Side-chain edits in a minibinder against a Nudix hydrolase domain-containing protein

The target, a Nudix hydrolase domain-containing protein from Candidatus Roizmanbacteria: MKKHFLSLVDLVSGKTDPKTRRQFLNFIQLNKYHVQKTNSKSHLCVFFLPLHLPSRQIYLGHHKKAADWIPPGGHIEGNEQPTETVSREMIEELHHPLTNEAHILFNLTILKISNPRLSCRTHYDFWYLIYMQDTIPFQFSKKEYYDAKWMSINHALKKTKCPIYHRTLDKVRQLLYNQ

The starting design, a 76-residue minibinder: MTKLEKLYKEVAEKVKEEKKKDPSPEYVEFNKKLVELLKDASDDSALILLRIFIFTAKNPENKKFYKEKYEEFKKS

Backbone model:
Amino acid sequence: MKKHFLSLVDLVSGKTDPKTRRQFLNFIQLNKYHVQKTNSKSHLCVFFLPLHLPSRQIYLGHHKKAADWIPPGGHIEGNEQPTETVSREMIEELHHPLTNEAHILFNLTILKISNPRLSCRTHYDFWYLIYMQDTIPFQFSKKEYYDAKWMSINHALKKTKCPIYHRTLDKVRQLLYNQ
Amino acid sequence: MTKLEKLYKEVAEKVKEEKKKDPSPEYVEFNKKLVELLKDASDDSALILLRIFIFTAKNPENKKFYKEKYEEFKKS
Repeated sequence: MKKHFLSLVDLVSGKTDPKTRRQFLNFIQLNKYHVQKTNSKSHLCVFFLPLHLPSRQIYLGHHKKAADWIPPGGHIEGNEQPTETVSREMIEELHHPLTNEAHILFNLTILKISNPRLSCRTHYDFWYLIYMQDTIPFQFSKKEYYDAKWMSINHALKKTKCPIYHRTLDKVRQLLYNQ
Repeated sequence: MTKLEKLYKEVAEKVKEEKKKDPSPEYVEFNKKLVELLKDASDDSALILLRIFIFTAKNPENKKFYKEKYEEFKKS
């Protein structure tokens, strides 16, 4: 478990901010990511980004709780590997199994979420690209999202508000347009 | 042989070489699947796929290989 997480952080080494990478490594090495209790303030999470290369489109959702257009994802639960979390959340949120699609970890983000009641959450996010053969009209979970759809990467950059997530999507734009 | 067929064969061989040198299962499986996407790609998609190979390559030698293939394919 821990060795695999460290190997994943190494895989994206040099592609992520060194401060972000160090914070990820420290959190993993202290075994804090296994906390399943409601009083935990820090969680390992995944985001997965369905990507259609021919049209340069990605799939985002207008997430109810985040009040932002973000990729689907969720908390890593139990002893799941990040790709197991991606598979579970893809079924839960998009009603589509992850089968033979090429997928790769491409980024790490850390988002600190402040609560006015002095509660604080920190999400340590593993970001996956999922290469889709078609722009499947996923049956997105209306429990989680007001709306979700395929959109061009340039349109997505106009919708996503969180600066950390916006910078991550800009990396995807650079891959798609060599910018 | 088309330029795409040539590219596919060269990249597929490189990925086999990388498998022998780098035991990371996730990276190996990703590269294998990415090569299959290249097989029937349009020219535009092939260039995007090469940028993704460059982005994900850990080894500077491998990154250089994919950069050279990108520039070669773009010119032709």

The site on the target centered on a strand carrying H103, I104, L105 and F106, with A102 and Y131 nearby. Around it lay an N-terminal stretch from H4 to K15, a patch containing L53 and R56, and the C-terminal residues L175 to N178. The binder faced this surface with its second and third helices and the adjoining loops.

All structures, and all gains, losses and unchanged outcomes described here, were computational estimates rather than measurements. Each variant was built on the best design so far, called the reference, and compared with it.

The first variant, K58H, altered a binder loop lysine that formed a salt bridge with target D10. Predicted binding was essentially unchanged, and the starting design remained the reference. Histidine gave up the bridge and only grazed target L11, while binder I48 gained contact with target L53. The charge pair appeared to be dispensable.

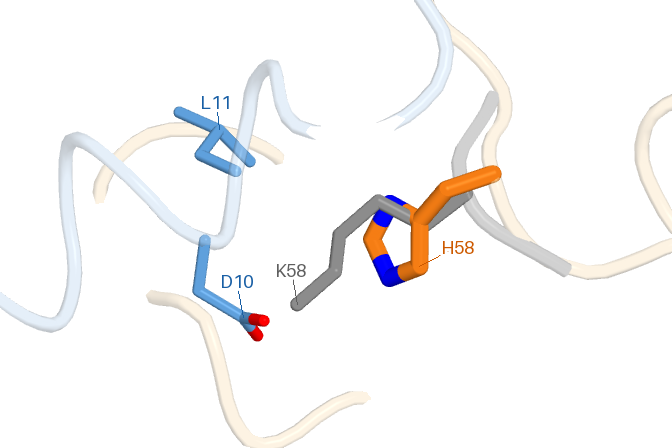
K58H beside target D10 and L11, with the old side chain in gray, the new one in orange and target residues in blue. In every panel, a dashed line is a polar contact in that particular model; the text goes by what most predictions agree on, which may be fewer bonds.

Y27E replaced a tyrosine in the binder's second helix that lightly brushed target L11. The variant scored below the reference and was dropped. Glutamate brushed the same leucine, but binder F30 lost contact with target A102 and Y131, despite some new contacts elsewhere. A charged group beside a hydrophobic residue may have disturbed how the helix sat.

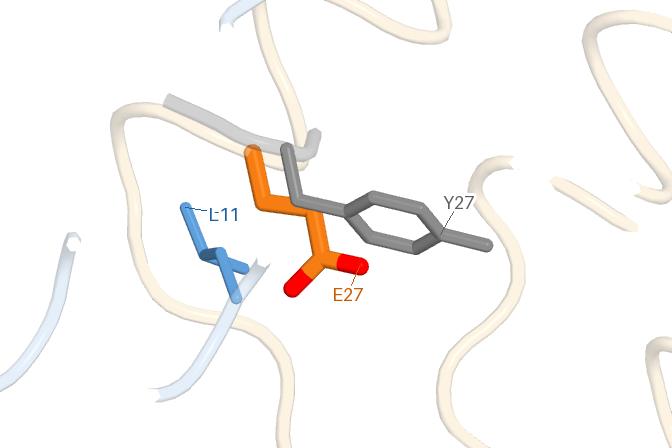
Y27E shown with target L11.

In the third helix, F55L changed a phenylalanine that lay against target K15, F106 and L175 and made a backbone hydrogen bond with K15. Predicted binding was weaker. Leucine lost the hydrogen bond and the F106 contact, and hardly reached the other two residues. A broad aromatic ring was probably needed to span this patch.

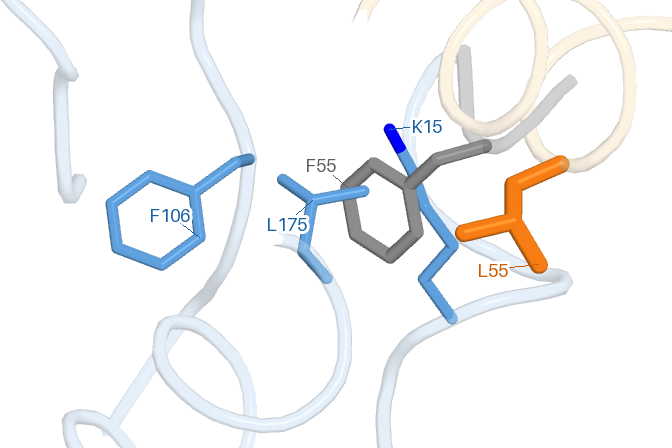
F55L among target K15, F106 and L175.

D44Q removed the charge from a third-helix aspartate that paired with target R56. The predicted effect was neutral, so the reference stood. Glutamine rested against R56 and hydrogen-bonded to it, and binder R51 no longer sat close to that like charge. A formal salt bridge seemed unnecessary here.

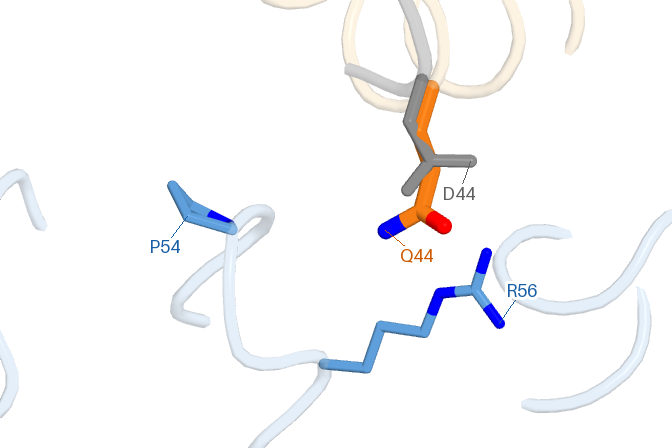
D44Q near target P54 and R56.

S24N edited a loop serine just before the binder's second helix, which had no persistent contact with the target. Predicted binding was stronger, and this variant became the reference. Asparagine itself made only light contact with target S7 and L11. However, binder E26 gained a hydrogen bond to target H4, binder L34 met target Y131, and binder K58 hydrogen-bonded to target S13. The benefit may have come from a subtle reseating of the binder.

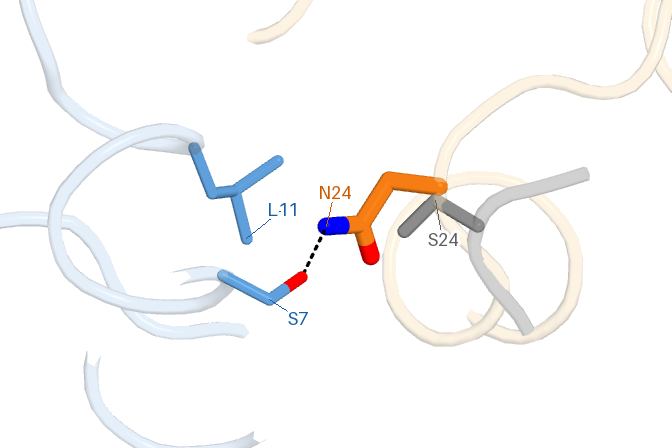
S24N alongside target S7 and L11.

In the new reference, binder K58 had a salt bridge and a backbone hydrogen bond with target D10, leaned on L11 and hydrogen-bonded to S13. The edit K58N was computed to be unfavorable. Asparagine held no lasting contact, and binder L34 parted from target Y131. Since histidine had been tolerated without the bridge, the likelier problem was that this short polar side chain left the surface altogether.

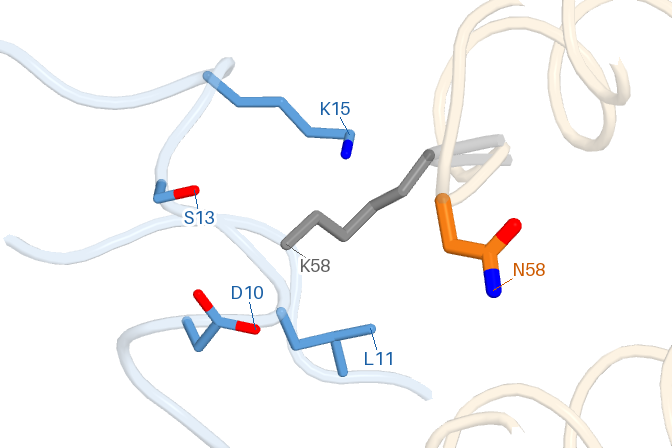
K58N with target D10, L11, S13 and K15.

T56S removed a methyl group from a third-helix threonine that touched target I104 and made a backbone hydrogen bond with K15. It scored level with the reference and was not kept. Serine preserved the hydrogen bond but lost I104. Binder E26 switched from target H4 to Y128, and the L34 and K58 contacts gained with S24N also lapsed, suggesting that none was essential by itself.

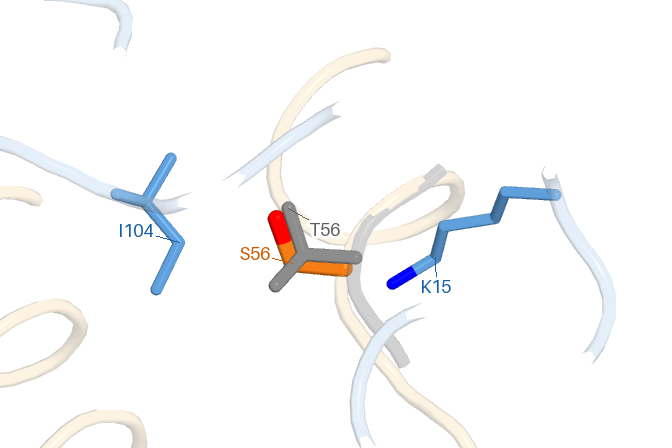
T56S next to target K15 and I104.

A57P put proline just after the binder's third helix, where alanine had skimmed target K15. The predicted effect was strongly negative. Proline made no stable contact, and neighboring binder K58 lost its hold on target L11 and the D10 backbone. The faint alanine contact could hardly explain so large a loss. More likely, proline's constrained backbone and missing amide hydrogen distorted the loop.

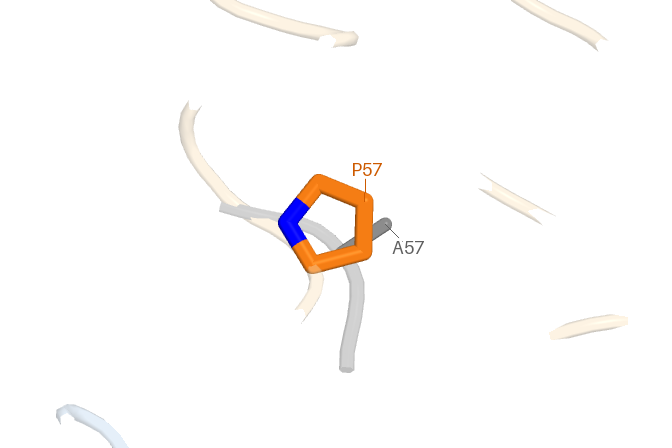
A57P, with no target residue near enough to be drawn.

K58L offered a hydrophobic replacement for the lysine that engaged target D10, L11 and S13. Predicted binding stayed about the same, as did the reference. Leucine kept only the L11 contact. Nonpolar contact with that residue was apparently enough to stand in for the lysine's polar interactions.

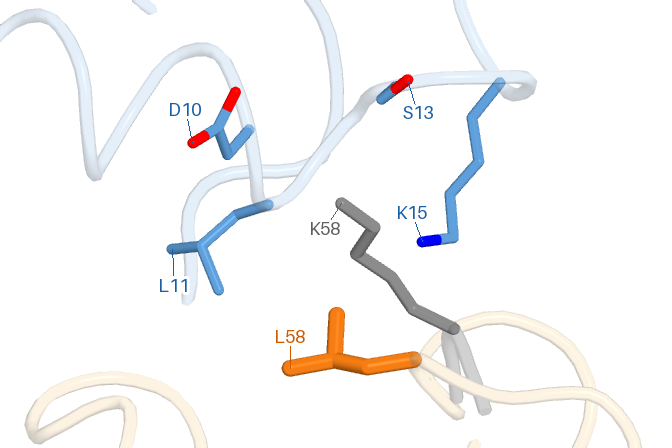
K58L with target D10, L11, S13 and K15.

D44P introduced proline at the binder aspartate that bridged to target R56. This variant scored below the reference. Proline had no steady partner, and binder L34 lost target Y131. Because the charge had already proved replaceable, backbone strain near the start of the third helix was a plausible cause.

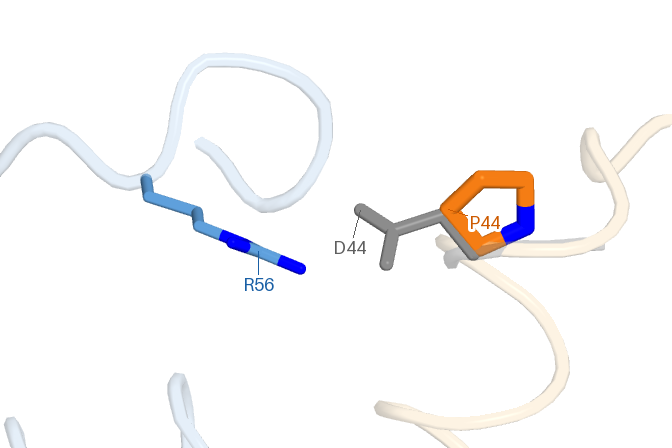
D44P opposite target R56.

F30L changed a second-helix phenylalanine that covered target A102, H103, I104 and Y131. The edit was computed to be unfavorable. Leucine retained only I104, and the binder also lost contacts from L34 to target Y131 and from K58 to target L11. It seemed to surrender most of the ring's coverage without adding an interaction of its own.

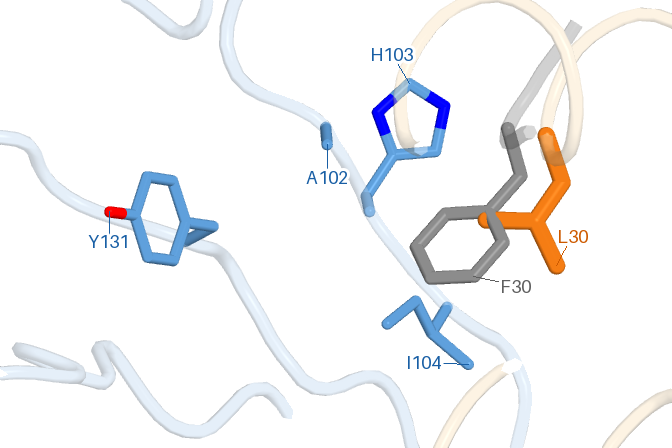
F30L against target A102, H103, I104 and Y131.

K58R preserved the positive charge of the binder lysine that contacted target D10, L11 and S13. The predicted effect was negligible, and the edit was not carried forward. Arginine kept the salt bridge and the L11 contact but not the hydrogen bonds. Every tolerated residue at this position had thus reached L11 at least lightly, whereas asparagine had not.

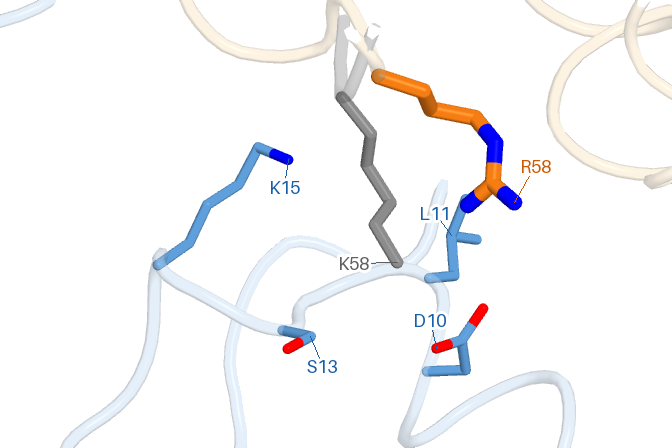
K58R with target D10, L11, S13 and K15.

R51Q replaced a third-helix arginine that hydrogen-bonded to the backbone of target L175 and L176 and touched N178, while lying close to the like charge of target R56. Predicted binding was weaker. Glutamine contacted N178 and bonded to its backbone, but lost L175 and L176. Arginine is well suited to the exposed carbonyls at the end of a helix, and those bonds probably outweighed any repulsion.

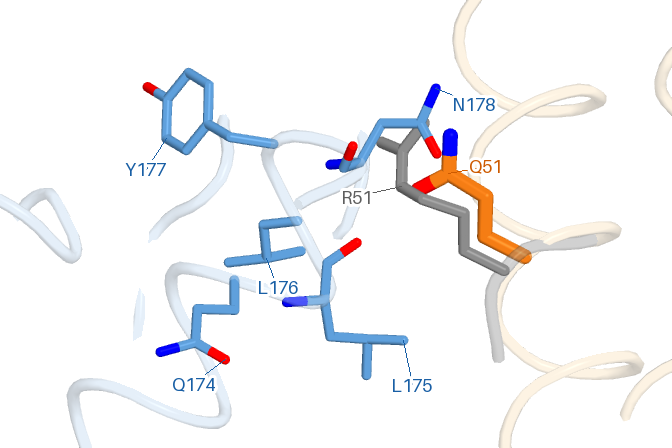
R51Q beside target Q174, L175, L176, Y177 and N178.

Early in the binder's second helix, E26P altered a glutamate that hydrogen-bonded to target H4 and rested on L8. The predicted effect was negative. Proline scarcely reached H4, and binder F30 lost target A102 and Y131. The lost reach, an altered helix start, or both may have been responsible.

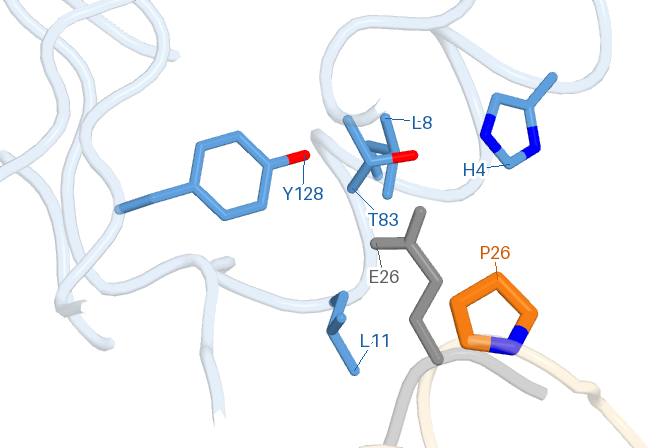
E26P with target H4, L8, L11, T83 and Y128.

F30Q placed a polar side chain where the binder's phenylalanine covered target A102, H103, I104 and Y131. It scored above the reference and took its place, with S24N retained. Like leucine, glutamine kept only I104 of those partners, but it added a hydrogen bond to the backbone of target L105. Elsewhere, binder N24 bonded to the target's S7 backbone, and binder Y27 and L37 settled against target L11 and A102, respectively. The contrast with leucine suggested that an amide able to bond to the strand more than repaid the loss of the ring.

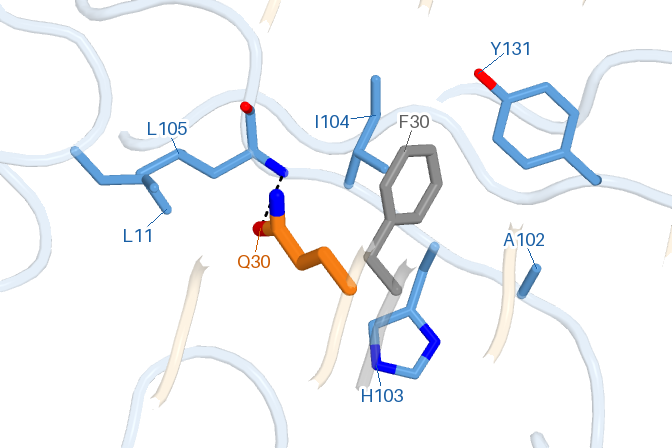
F30Q among target L11, A102, H103, I104, L105 and Y131.

L49Y enlarged a third-helix leucine that sat against target L53. Predicted binding was much weaker. Tyrosine touched both L53 and Y131, but binder L34 lost target Y131, and binder K58 lost its hydrogen bonds to target D10 and S13. New contacts appeared too, so the contacts alone did not explain the size of the drop. The bulky ring may have crowded the interface and shifted the binder.

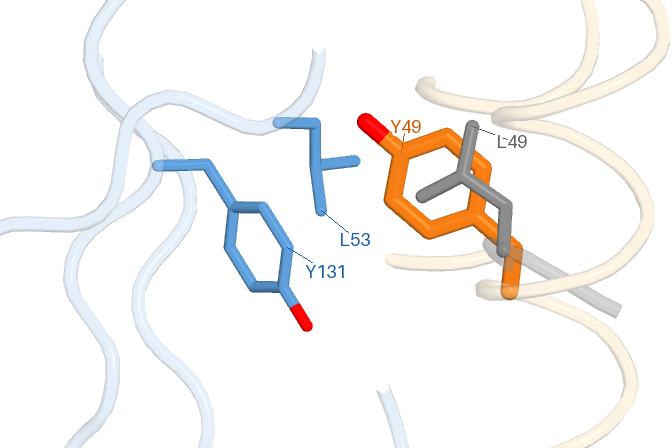
L49Y next to target L53 and Y131.

D44G removed the binder side chain that paired with target R56. The edit was computed to be neutral, leaving the reference in place. Glycine made no regular contact with the target. This supported the view that the bridge contributed little and that proline's penalty arose from its backbone.

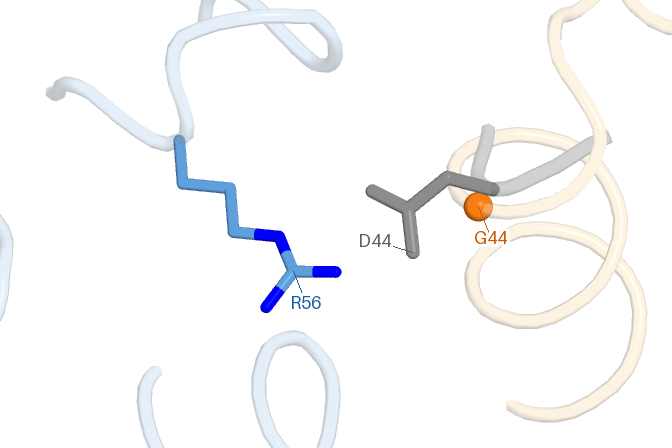
D44G opposite target R56.

The best design overall was S24N+F30Q, which scored far above the starting design and had a confidently predicted interface. Its sequence was: MTKLEKLYKEVAEKVKEEKKKDPNPEYVEQNKKLVELLKDASDDSALILLRIFIFTAKNPENKKFYKEKYEEFKKS

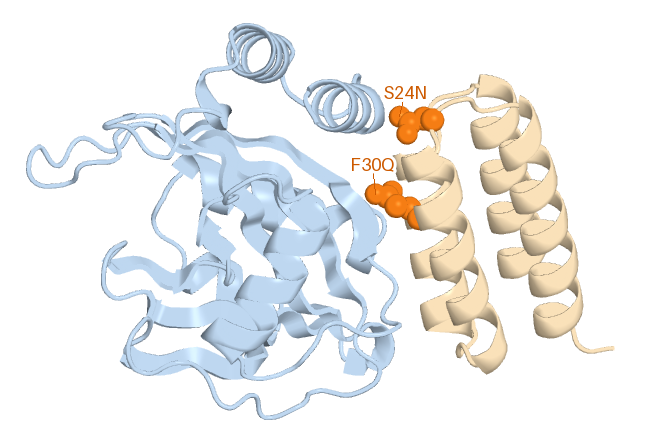
The final complex, with the target in pale blue, the binder in pale orange and the S24N and F30Q side chains as orange spheres.

For this target, the predictions favored a hydrophobic interface anchored by hydrogen bonds to the target's backbone. On the binder, that meant glutamine at 30 for target L105, arginine at 51 for target L175 and L176, and asparagine at 24 beside target S7. They also favored an aromatic ring at 55 against target K15, F106 and L175, a modest hydrophobic residue at 49 against target L53, tyrosine at 27 by target L11, and glutamate at 26 by target H4. Binder L34, L37, I48 and I52 completed the modelled nonpolar surface but were never varied.

The salt bridges from binder positions 44 and 58 appeared optional, provided that the side chain at 58 still reached target L11, and position 56 tolerated serine. The predictions argued against leucine at 30 or 55, glutamate at 27, glutamine at 51, asparagine at 58 and proline at 26 or 44, and most strongly against proline at 57 and tyrosine at 49.